Student: The target is a DUF3368 domain-containing protein from the DPANN group, or possibly one domain of it. Where does our minibinder sit?

Target: MIISNSSPIIVLGKLGRLDLLKKCCGTVIVPAHVRAEILKKEGAVETLAFQKAVQEKWVLVERVSVHKNLQTSKIGKGEKEAISLAHKKKLVLLLDDDVARSYASMLNVEAHGTLFILYRSHAKKIITKNEAKHLLDTMISQGFYLSTEVYARFIETL

Starting binder: MPLLENATDEERAFVMYLNYRSGLRTLERAEKDPDPEERALLIRYGLRKIRDYARFQRRRRRRR

In silico complex, binder last:
Amino acid sequence: MIISNSSPIIVLGKLGRLDLLKKCCGTVIVPAHVRAEILKKEGAVETLAFQKAVQEKWVLVERVSVHKNLQTSKIGKGEKEAISLAHKKKLVLLLDDDVARSYASMLNVEAHGTLFILYRSHAKKIITKNEAKHLLDTMISQGFYLSTEVYARFIETL
Amino acid sequence: MPLLENATDEERAFVMYLNYRSGLRTLERAEKDPDPEERALLIRYGLRKIRDYARFQRRRRRRR
Repeated sequence: MIISNSSPIIVLGKLGRLDLLKKCCGTVIVPAHVRAEILKKEGAVETLAFQKAVQEKWVLVERVSVHKNLQTSKIGKGEKEAISLAHKKKLVLLLDDDVARSYASMLNVEAHGTLFILYRSHAKKIITKNEAKHLLDTMISQGFYLSTEVYARFIETL
Repeated sequence: MPLLENATDEERAFVMYLNYRSGLRTLERAEKDPDPEERALLIRYGLRKIRDYARFQRRRRRRR
């Protein structure tokens, strides 16, 4: 069971591999504002995948009050809610933005990015090395930022 | 870390490396942030990730 921000769901949804969240993490909980962010793009493949996951009851939506120490931060409302919910439930958070991850650290929330899910899927033998490389290359082509150093390390570690 | 339960040493090392790289990027963004309170927070938690990685690497070497 894990909390997720919108980015990991959107990225994996665009890959057609939102199932990797279920297989790696089991039940995924998103705060209400994260659901609202994902639903903005009607008819998109990632949006339909998310809606199906909610219908199948392995993605849950919960309301949360933003933690007082996040009220004035410059991060987005979805990020504030995701960090606050993870802090409240004492669960791990999926979160990509480095500034938001620093606020998670401030509240002692353990956070991991989308790249971790891809790596973990291979380590658990859910996907092959070639599939992991293909998914990573596709993520990058769709706009997911990854430095040359992290890309090389990911491939080397497979 | 509950998500990494039963993870191999190599899996944990890769996670720590990713956190280290996130810390480096956080420090880069702190340099560009005009708000002194935001800069201080980003520096503090960016450096924490770097220190955690250095500690992890030293402990890994000393186990053998």

Tutor: Its two helices lie across a mostly helical surface, from target Asp98 and Tyr103 to Phe116, Tyr119 and Phe154. All structures and effects on binding here come from a prediction model, not laboratory tests.

Student: Mutations are always in the binder, and their contacts are target residues. What about p.Phe14Tyr with p.Tyr45Phe? Phe14, in helix 1, touches Tyr119, Arg153, Phe154 and Thr157; Tyr45, in helix 2, touches Ser102, Ser105 and Met106.

Tutor: The calculation is indifferent, so the start remains the current lead. Both rings still pack, suggesting these hydroxyls matter little here.

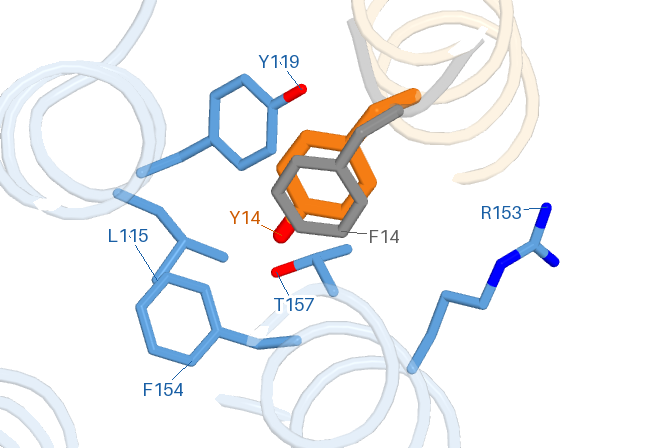
p.Phe14Tyr near target Tyr119 and Phe154, with the old side chain gray, the new orange and target residues blue. Dashes in these pictures mark polar contacts in a single prediction; only those that persist from model to model count as bonds in the text.

Student: And p.Ala7Gln with p.Tyr17Gln? Loop residue Ala7 grazes Arg120; Tyr17, in helix 1, rests against Val150 and Arg153.

Tutor: That mutant is strongly disfavored. Gln7 makes only glancing contacts, and Gln17 loses Val150, perhaps for want of a ring.

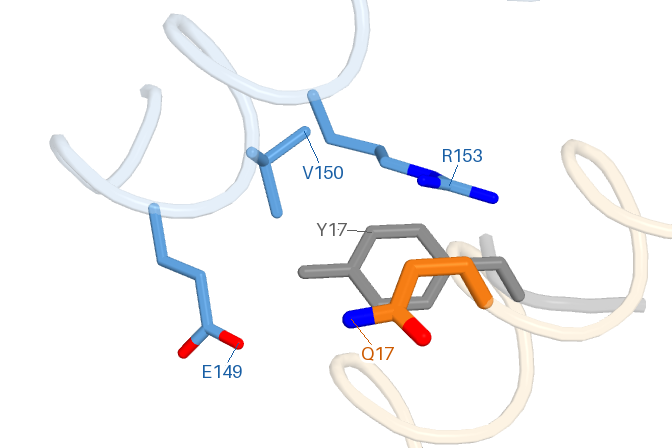
p.Tyr17Gln near target Val150 and Arg153.

Student: How about p.Phe14Leu, in that aromatic patch, with p.Thr26Ile? Thr26 skims Asp98 and Ser102.

Tutor: Little changes. Leu14 keeps only Tyr119 and Phe154, while Ile26 packs against Asp98 and Val99, possibly compensating.

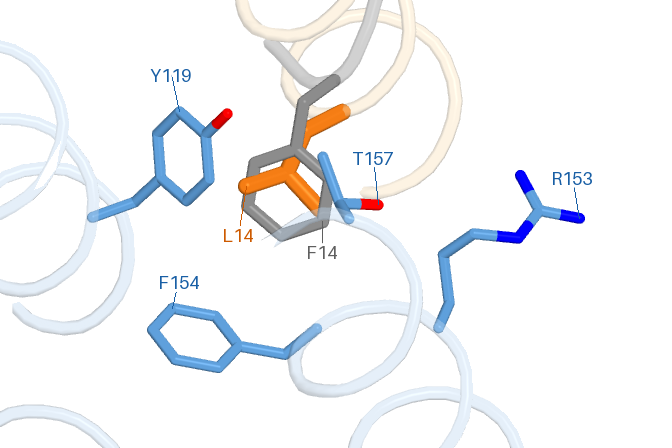
p.Phe14Leu near target Tyr119 and Phe154.

Student: Consider p.Leu3Ile with p.Lys49Leu. Loop residue Leu3 contacts His112 and Phe116; Lys49 sits near the similarly charged Arg101.

Tutor: The calculation disfavors it. The charge repulsion goes, but Ile3 trades His112 for Val92 and helix 2 loses some packing, which may outweigh that relief.

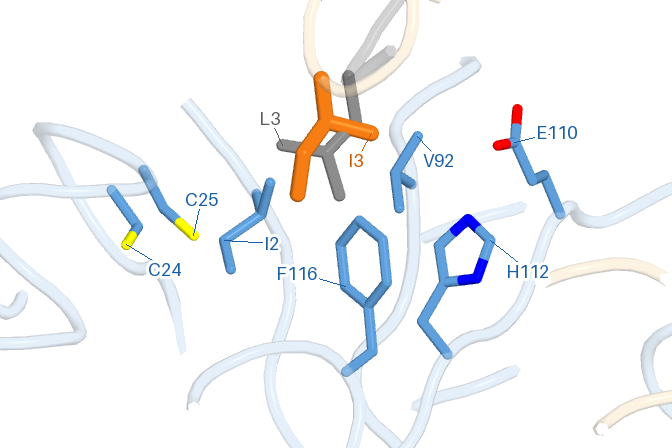
p.Leu3Ile near target Val92, His112 and Phe116.

Student: And p.Leu3Phe with p.Arg48Phe? Arg48 hydrogen-bonds to the Ser105 backbone.

Tutor: Strongly disfavored. Phe3 merely brushes Glu110, and Phe48 finds no lasting partner. Leaving His112 and Phe116 is a plausible cost.

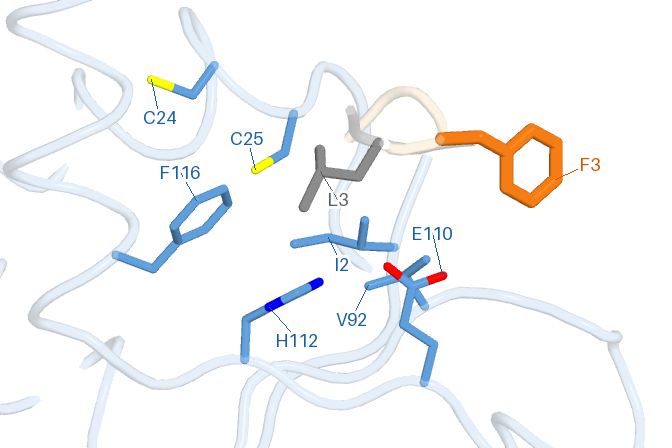
p.Leu3Phe near target Glu110, His112 and Phe116.

Student: What of p.Glu10Arg with p.Arg48Lys? Glu10, in helix 1, hardly reaches Tyr119, and Arg48 has that backbone bond.

Tutor: The calculation favors this mutant, making it the current lead. Lys48 loses the bond, but Arg10 hydrogen-bonds to the backbone of Thr157 and Leu158. A positive charge probably suits that helix end, though neither mutation appears alone.

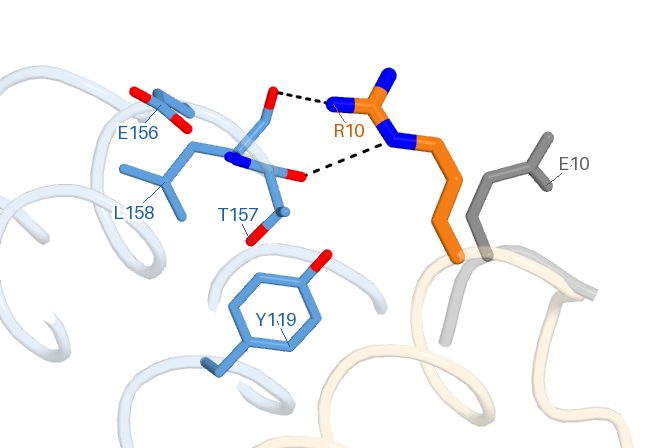
p.Glu10Arg near target Thr157 and Leu158.

Student: From there, p.Arg10Gln with p.Tyr17His, where those backbone bonds and the Val150 and Arg153 packing are?

Tutor: It is disfavored. Gln10 only packs against Thr157; His17 hydrogen-bonds to Arg153 but loses Val150. Either loss could matter.

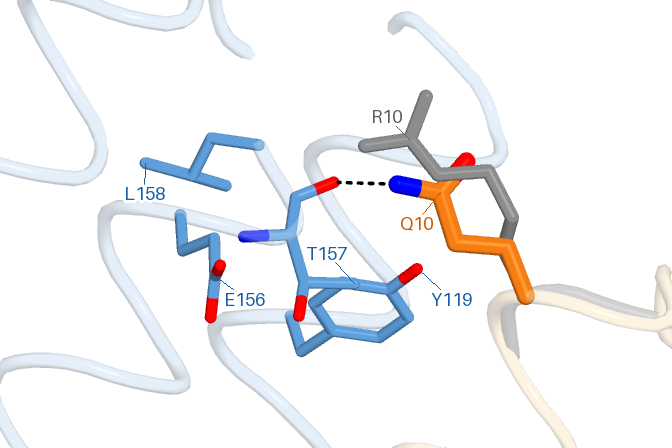
p.Arg10Gln near target Thr157 and Leu158.

Student: And p.Leu4Ile with p.Glu11Trp? Loop residue Leu4 touches His112 and Phe116; Glu11 lies against Tyr119 and Ala123 and forms a salt bridge with Arg120.

Tutor: It comes out level. Ile4 adds Glu110, and Trp11 spreads over Phe116, Tyr119, Phe154 and Thr157, apparently exchanging the salt bridge for comparable packing.

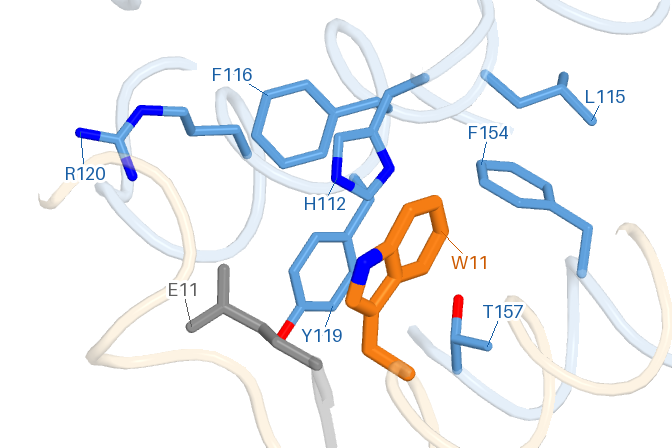
p.Glu11Trp near target Phe116, Tyr119 and Arg120.

Student: What about p.Val15Ala with p.Tyr45Thr? Val15 contacts His112 and Phe116, and Tyr45 covers Ser102, Ser105 and Met106.

Tutor: Neither favored nor disfavored. Ala15 retains Phe116, and Thr45 hydrogen-bonds to Ser102, so a ring at 45 seems dispensable.

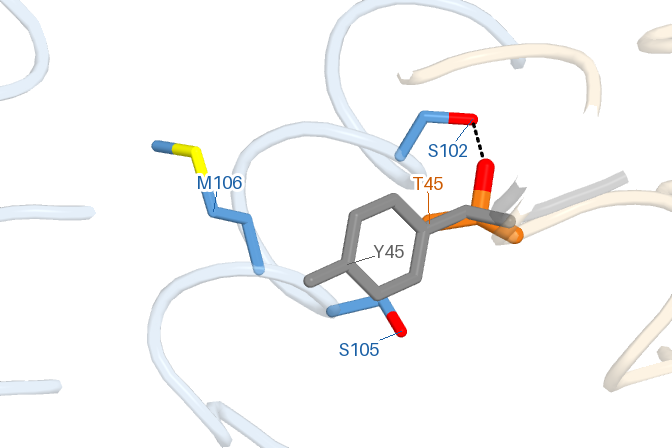
p.Tyr45Thr near target Ser102, Ser105 and Met106.

Student: Then p.Tyr17Trp, at Val150 and Arg153, with p.Tyr45Ser at that same Ser102 patch?

Tutor: The calculation strongly disfavors the pair. Trp17 keeps both partners and adds Glu149, while Ser45 bonds as threonine does. These contacts don't explain the drop, although binder Leu18 slips off Phe116.

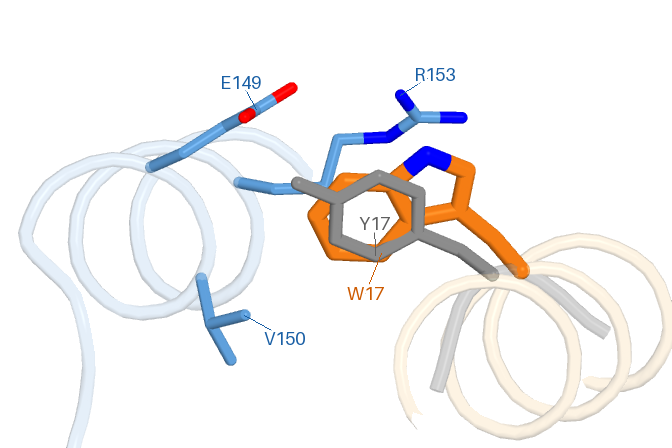
p.Tyr17Trp near target Glu149, Val150 and Arg153.

Student: And p.Arg25Gln with p.Leu41Asn? Arg25 forms a salt bridge with Asp98; Leu41, in helix 2, touches Ser102, Tyr103 and Met106.

Tutor: That one is disfavored. Gln25 touches Asp98 without the charge pairing, and Asn41 keeps only Met106. Both the lost charge and the lost nonpolar surface may contribute.

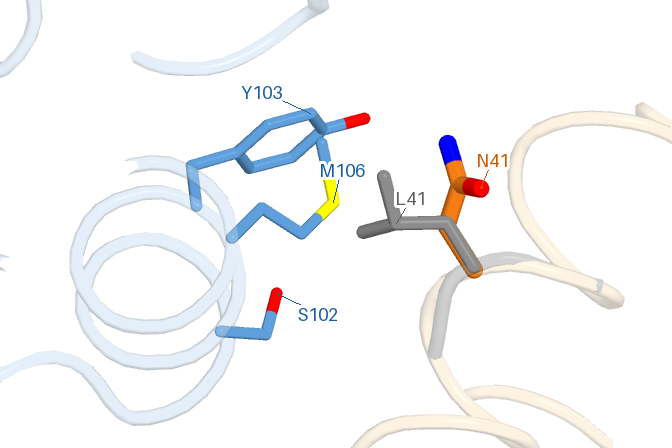
p.Leu41Asn near target Ser102, Tyr103 and Met106.

Student: How about p.Ala7Val, at the edge of Arg120, with p.Tyr17Gln over Val150 and Arg153?

Tutor: It is heavily disfavored. Val7 still just grazes Arg120, and Gln17 again loses Val150. Two similar drops with different residues at 7 point toward Gln17.

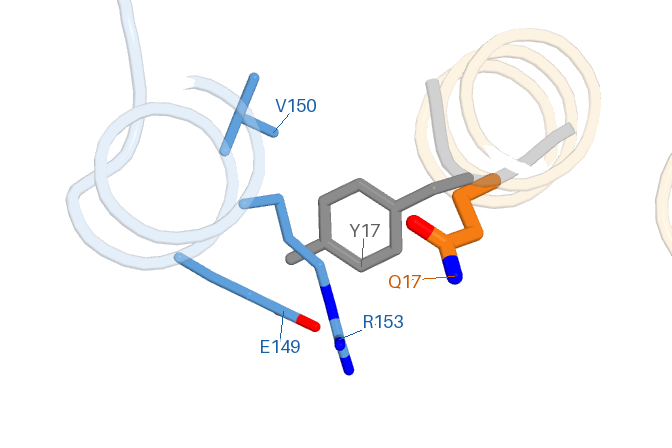
p.Tyr17Gln near target Glu149, Val150 and Arg153.

Student: What of p.Leu4Phe with p.Leu41Val? Leu4 meets His112 and Phe116; Leu41 meets Ser102, Tyr103 and Met106.

Tutor: Favored by the calculation, this becomes the current lead, retaining Arg10 and Lys48. Phe4 packs against Phe116, and Val41 keeps Ser102 and Tyr103. Binder Phe14 gains Leu115, and Tyr45 hydrogen-bonds to target Arg101. Aromatic packing or a better-seated helix could be responsible.

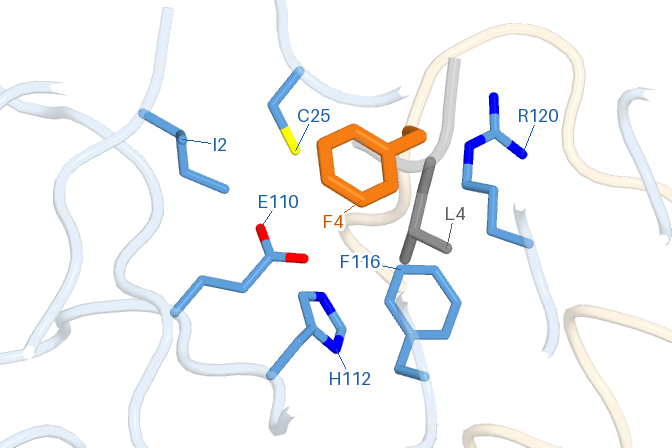
p.Leu4Phe near target His112 and Phe116.

Student: And p.Leu18Met with p.Leu42Gln? Leu18 now skims Leu115, Phe116 and Val150; Leu42 rests on Val99.

Tutor: No appreciable difference. Met18 packs against Leu115 and Gln42 keeps Val99, so both positions seem tolerant.

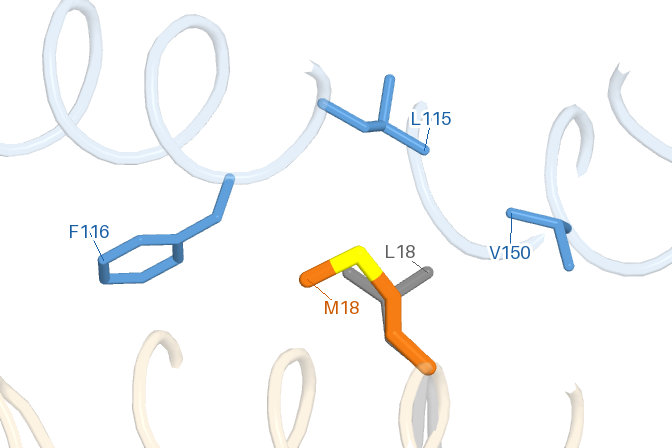
p.Leu18Met near target Leu115, Phe116 and Val150.

Student: Consider p.Arg21Val with p.Arg29Gln. Arg21 pairs with Glu149 and touches Val150; Arg29 touches Val99.

Tutor: The calculation has no preference. Val21 keeps Val150, while Gln29 makes only light contact. The Glu149 salt bridge looks expendable.

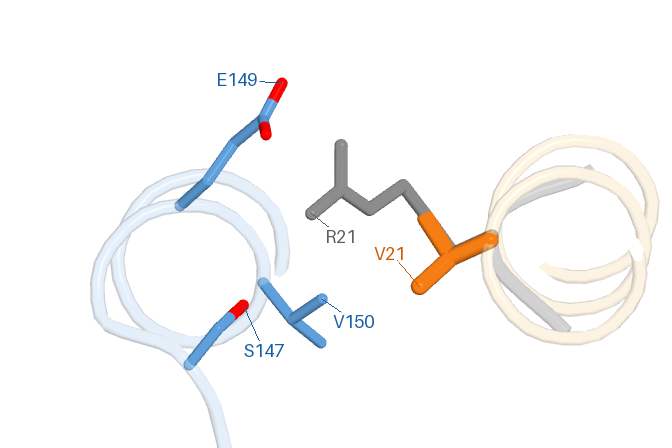
p.Arg21Val near target Glu149 and Val150.

Student: What about p.Pro2Gly with p.Tyr17Ala? Pro2 has no stable contact; Tyr17 still spans Val150 and Arg153.

Tutor: This mutant is disfavored. Gly2 brushes Glu110, and Ala17 keeps only Arg153. Lost packing is plausible, but tryptophan keeps those contacts and its mutant drops too, so tyrosine's particular fit may matter.

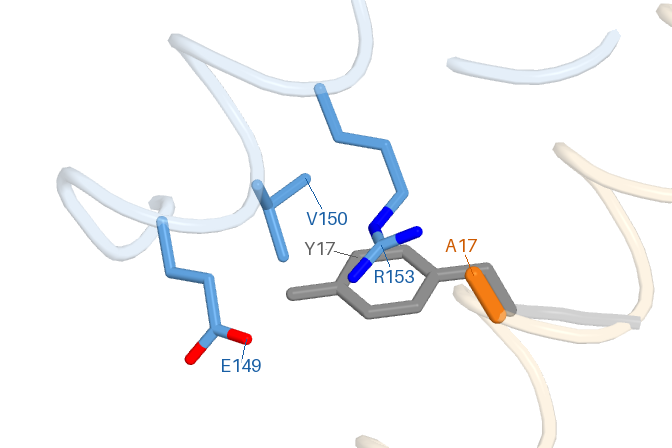
p.Tyr17Ala near target Val150 and Arg153.

Student: And p.Arg29Val with p.Glu38Ile? Arg29 lies on Val99; Glu38, in helix 2, packs against and hydrogen-bonds to Tyr103.

Tutor: The calculation strongly disfavors it. Val29 adds Ser102 and Tyr103, but Ile38 leaves Tyr103 for Met106. Binder Asn19 and Ser22 also lose their bonds to target Arg101 and Asp98, suggesting a disturbed polar network.

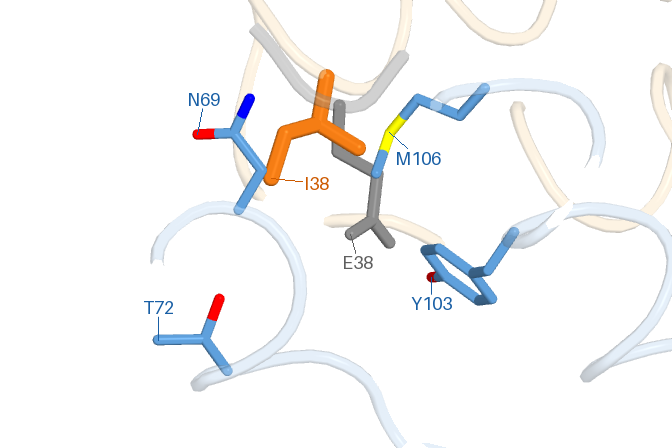
p.Glu38Ile near target Tyr103 and Met106, with the old binder laid onto the new pose.

Student: How about p.Phe14Tyr with p.Ser22Thr? Phe14 contacts Leu115, Tyr119, Arg153 and Phe154; Ser22 hydrogen-bonds to Asp98.

Tutor: Strongly disfavored. Tyr14 exchanges Leu115 for Thr157, and Thr22 touches Asp98 without the hydrogen bond. Since Tyr14 appears in an earlier neutral mutant, Thr22 is the likelier cause, though the background differs.

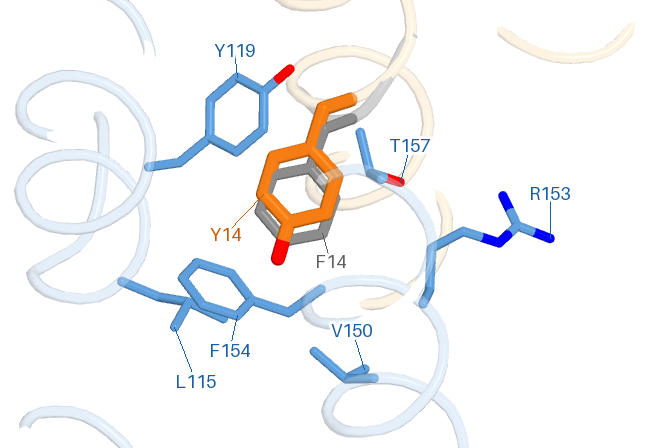
p.Phe14Tyr near target Leu115, Tyr119 and Phe154.

Student: Which design is best overall?

Tutor: The current lead, carrying p.Leu4Phe, p.Glu10Arg, p.Leu41Val and p.Arg48Lys. The calculation strongly favors it over the start and is confident in its interface.

Final binder: MPLFENATDRERAFVMYLNYRSGLRTLERAEKDPDPEERAVLIRYGLKKIRDYARFQRRRRRRR

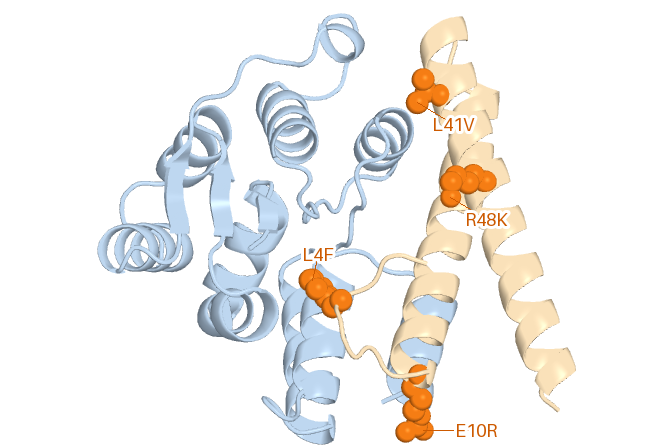
The final complex, target pale blue and binder pale orange, with side chains that differ from the start as orange spheres.

Student: So what does this target want from a binder?

Tutor: Mutations come in pairs, so individual preferences are inferences. The predictions favor hydrophobic packing: binder Phe4 against target Phe116, a residue like Phe14 against Tyr119 and Phe154, Tyr17 over Val150 and Arg153, and a compact Val41 against Ser102 and Tyr103.

They also favor specific polar partners: binder Ser22 and Arg25 for target Asp98, and Glu38 for Tyr103. Arg10 near the target's last helix belongs to a favored pair, although its backbone bonds are not steady in the final model. Binder positions 11, 15, 18, 21 and 42 tolerate some change.

The predictions argue against replacing Tyr17, swapping Leu3 for isoleucine or phenylalanine, putting asparagine at 41, or giving up the polar bonds to target Asp98 and Tyr103.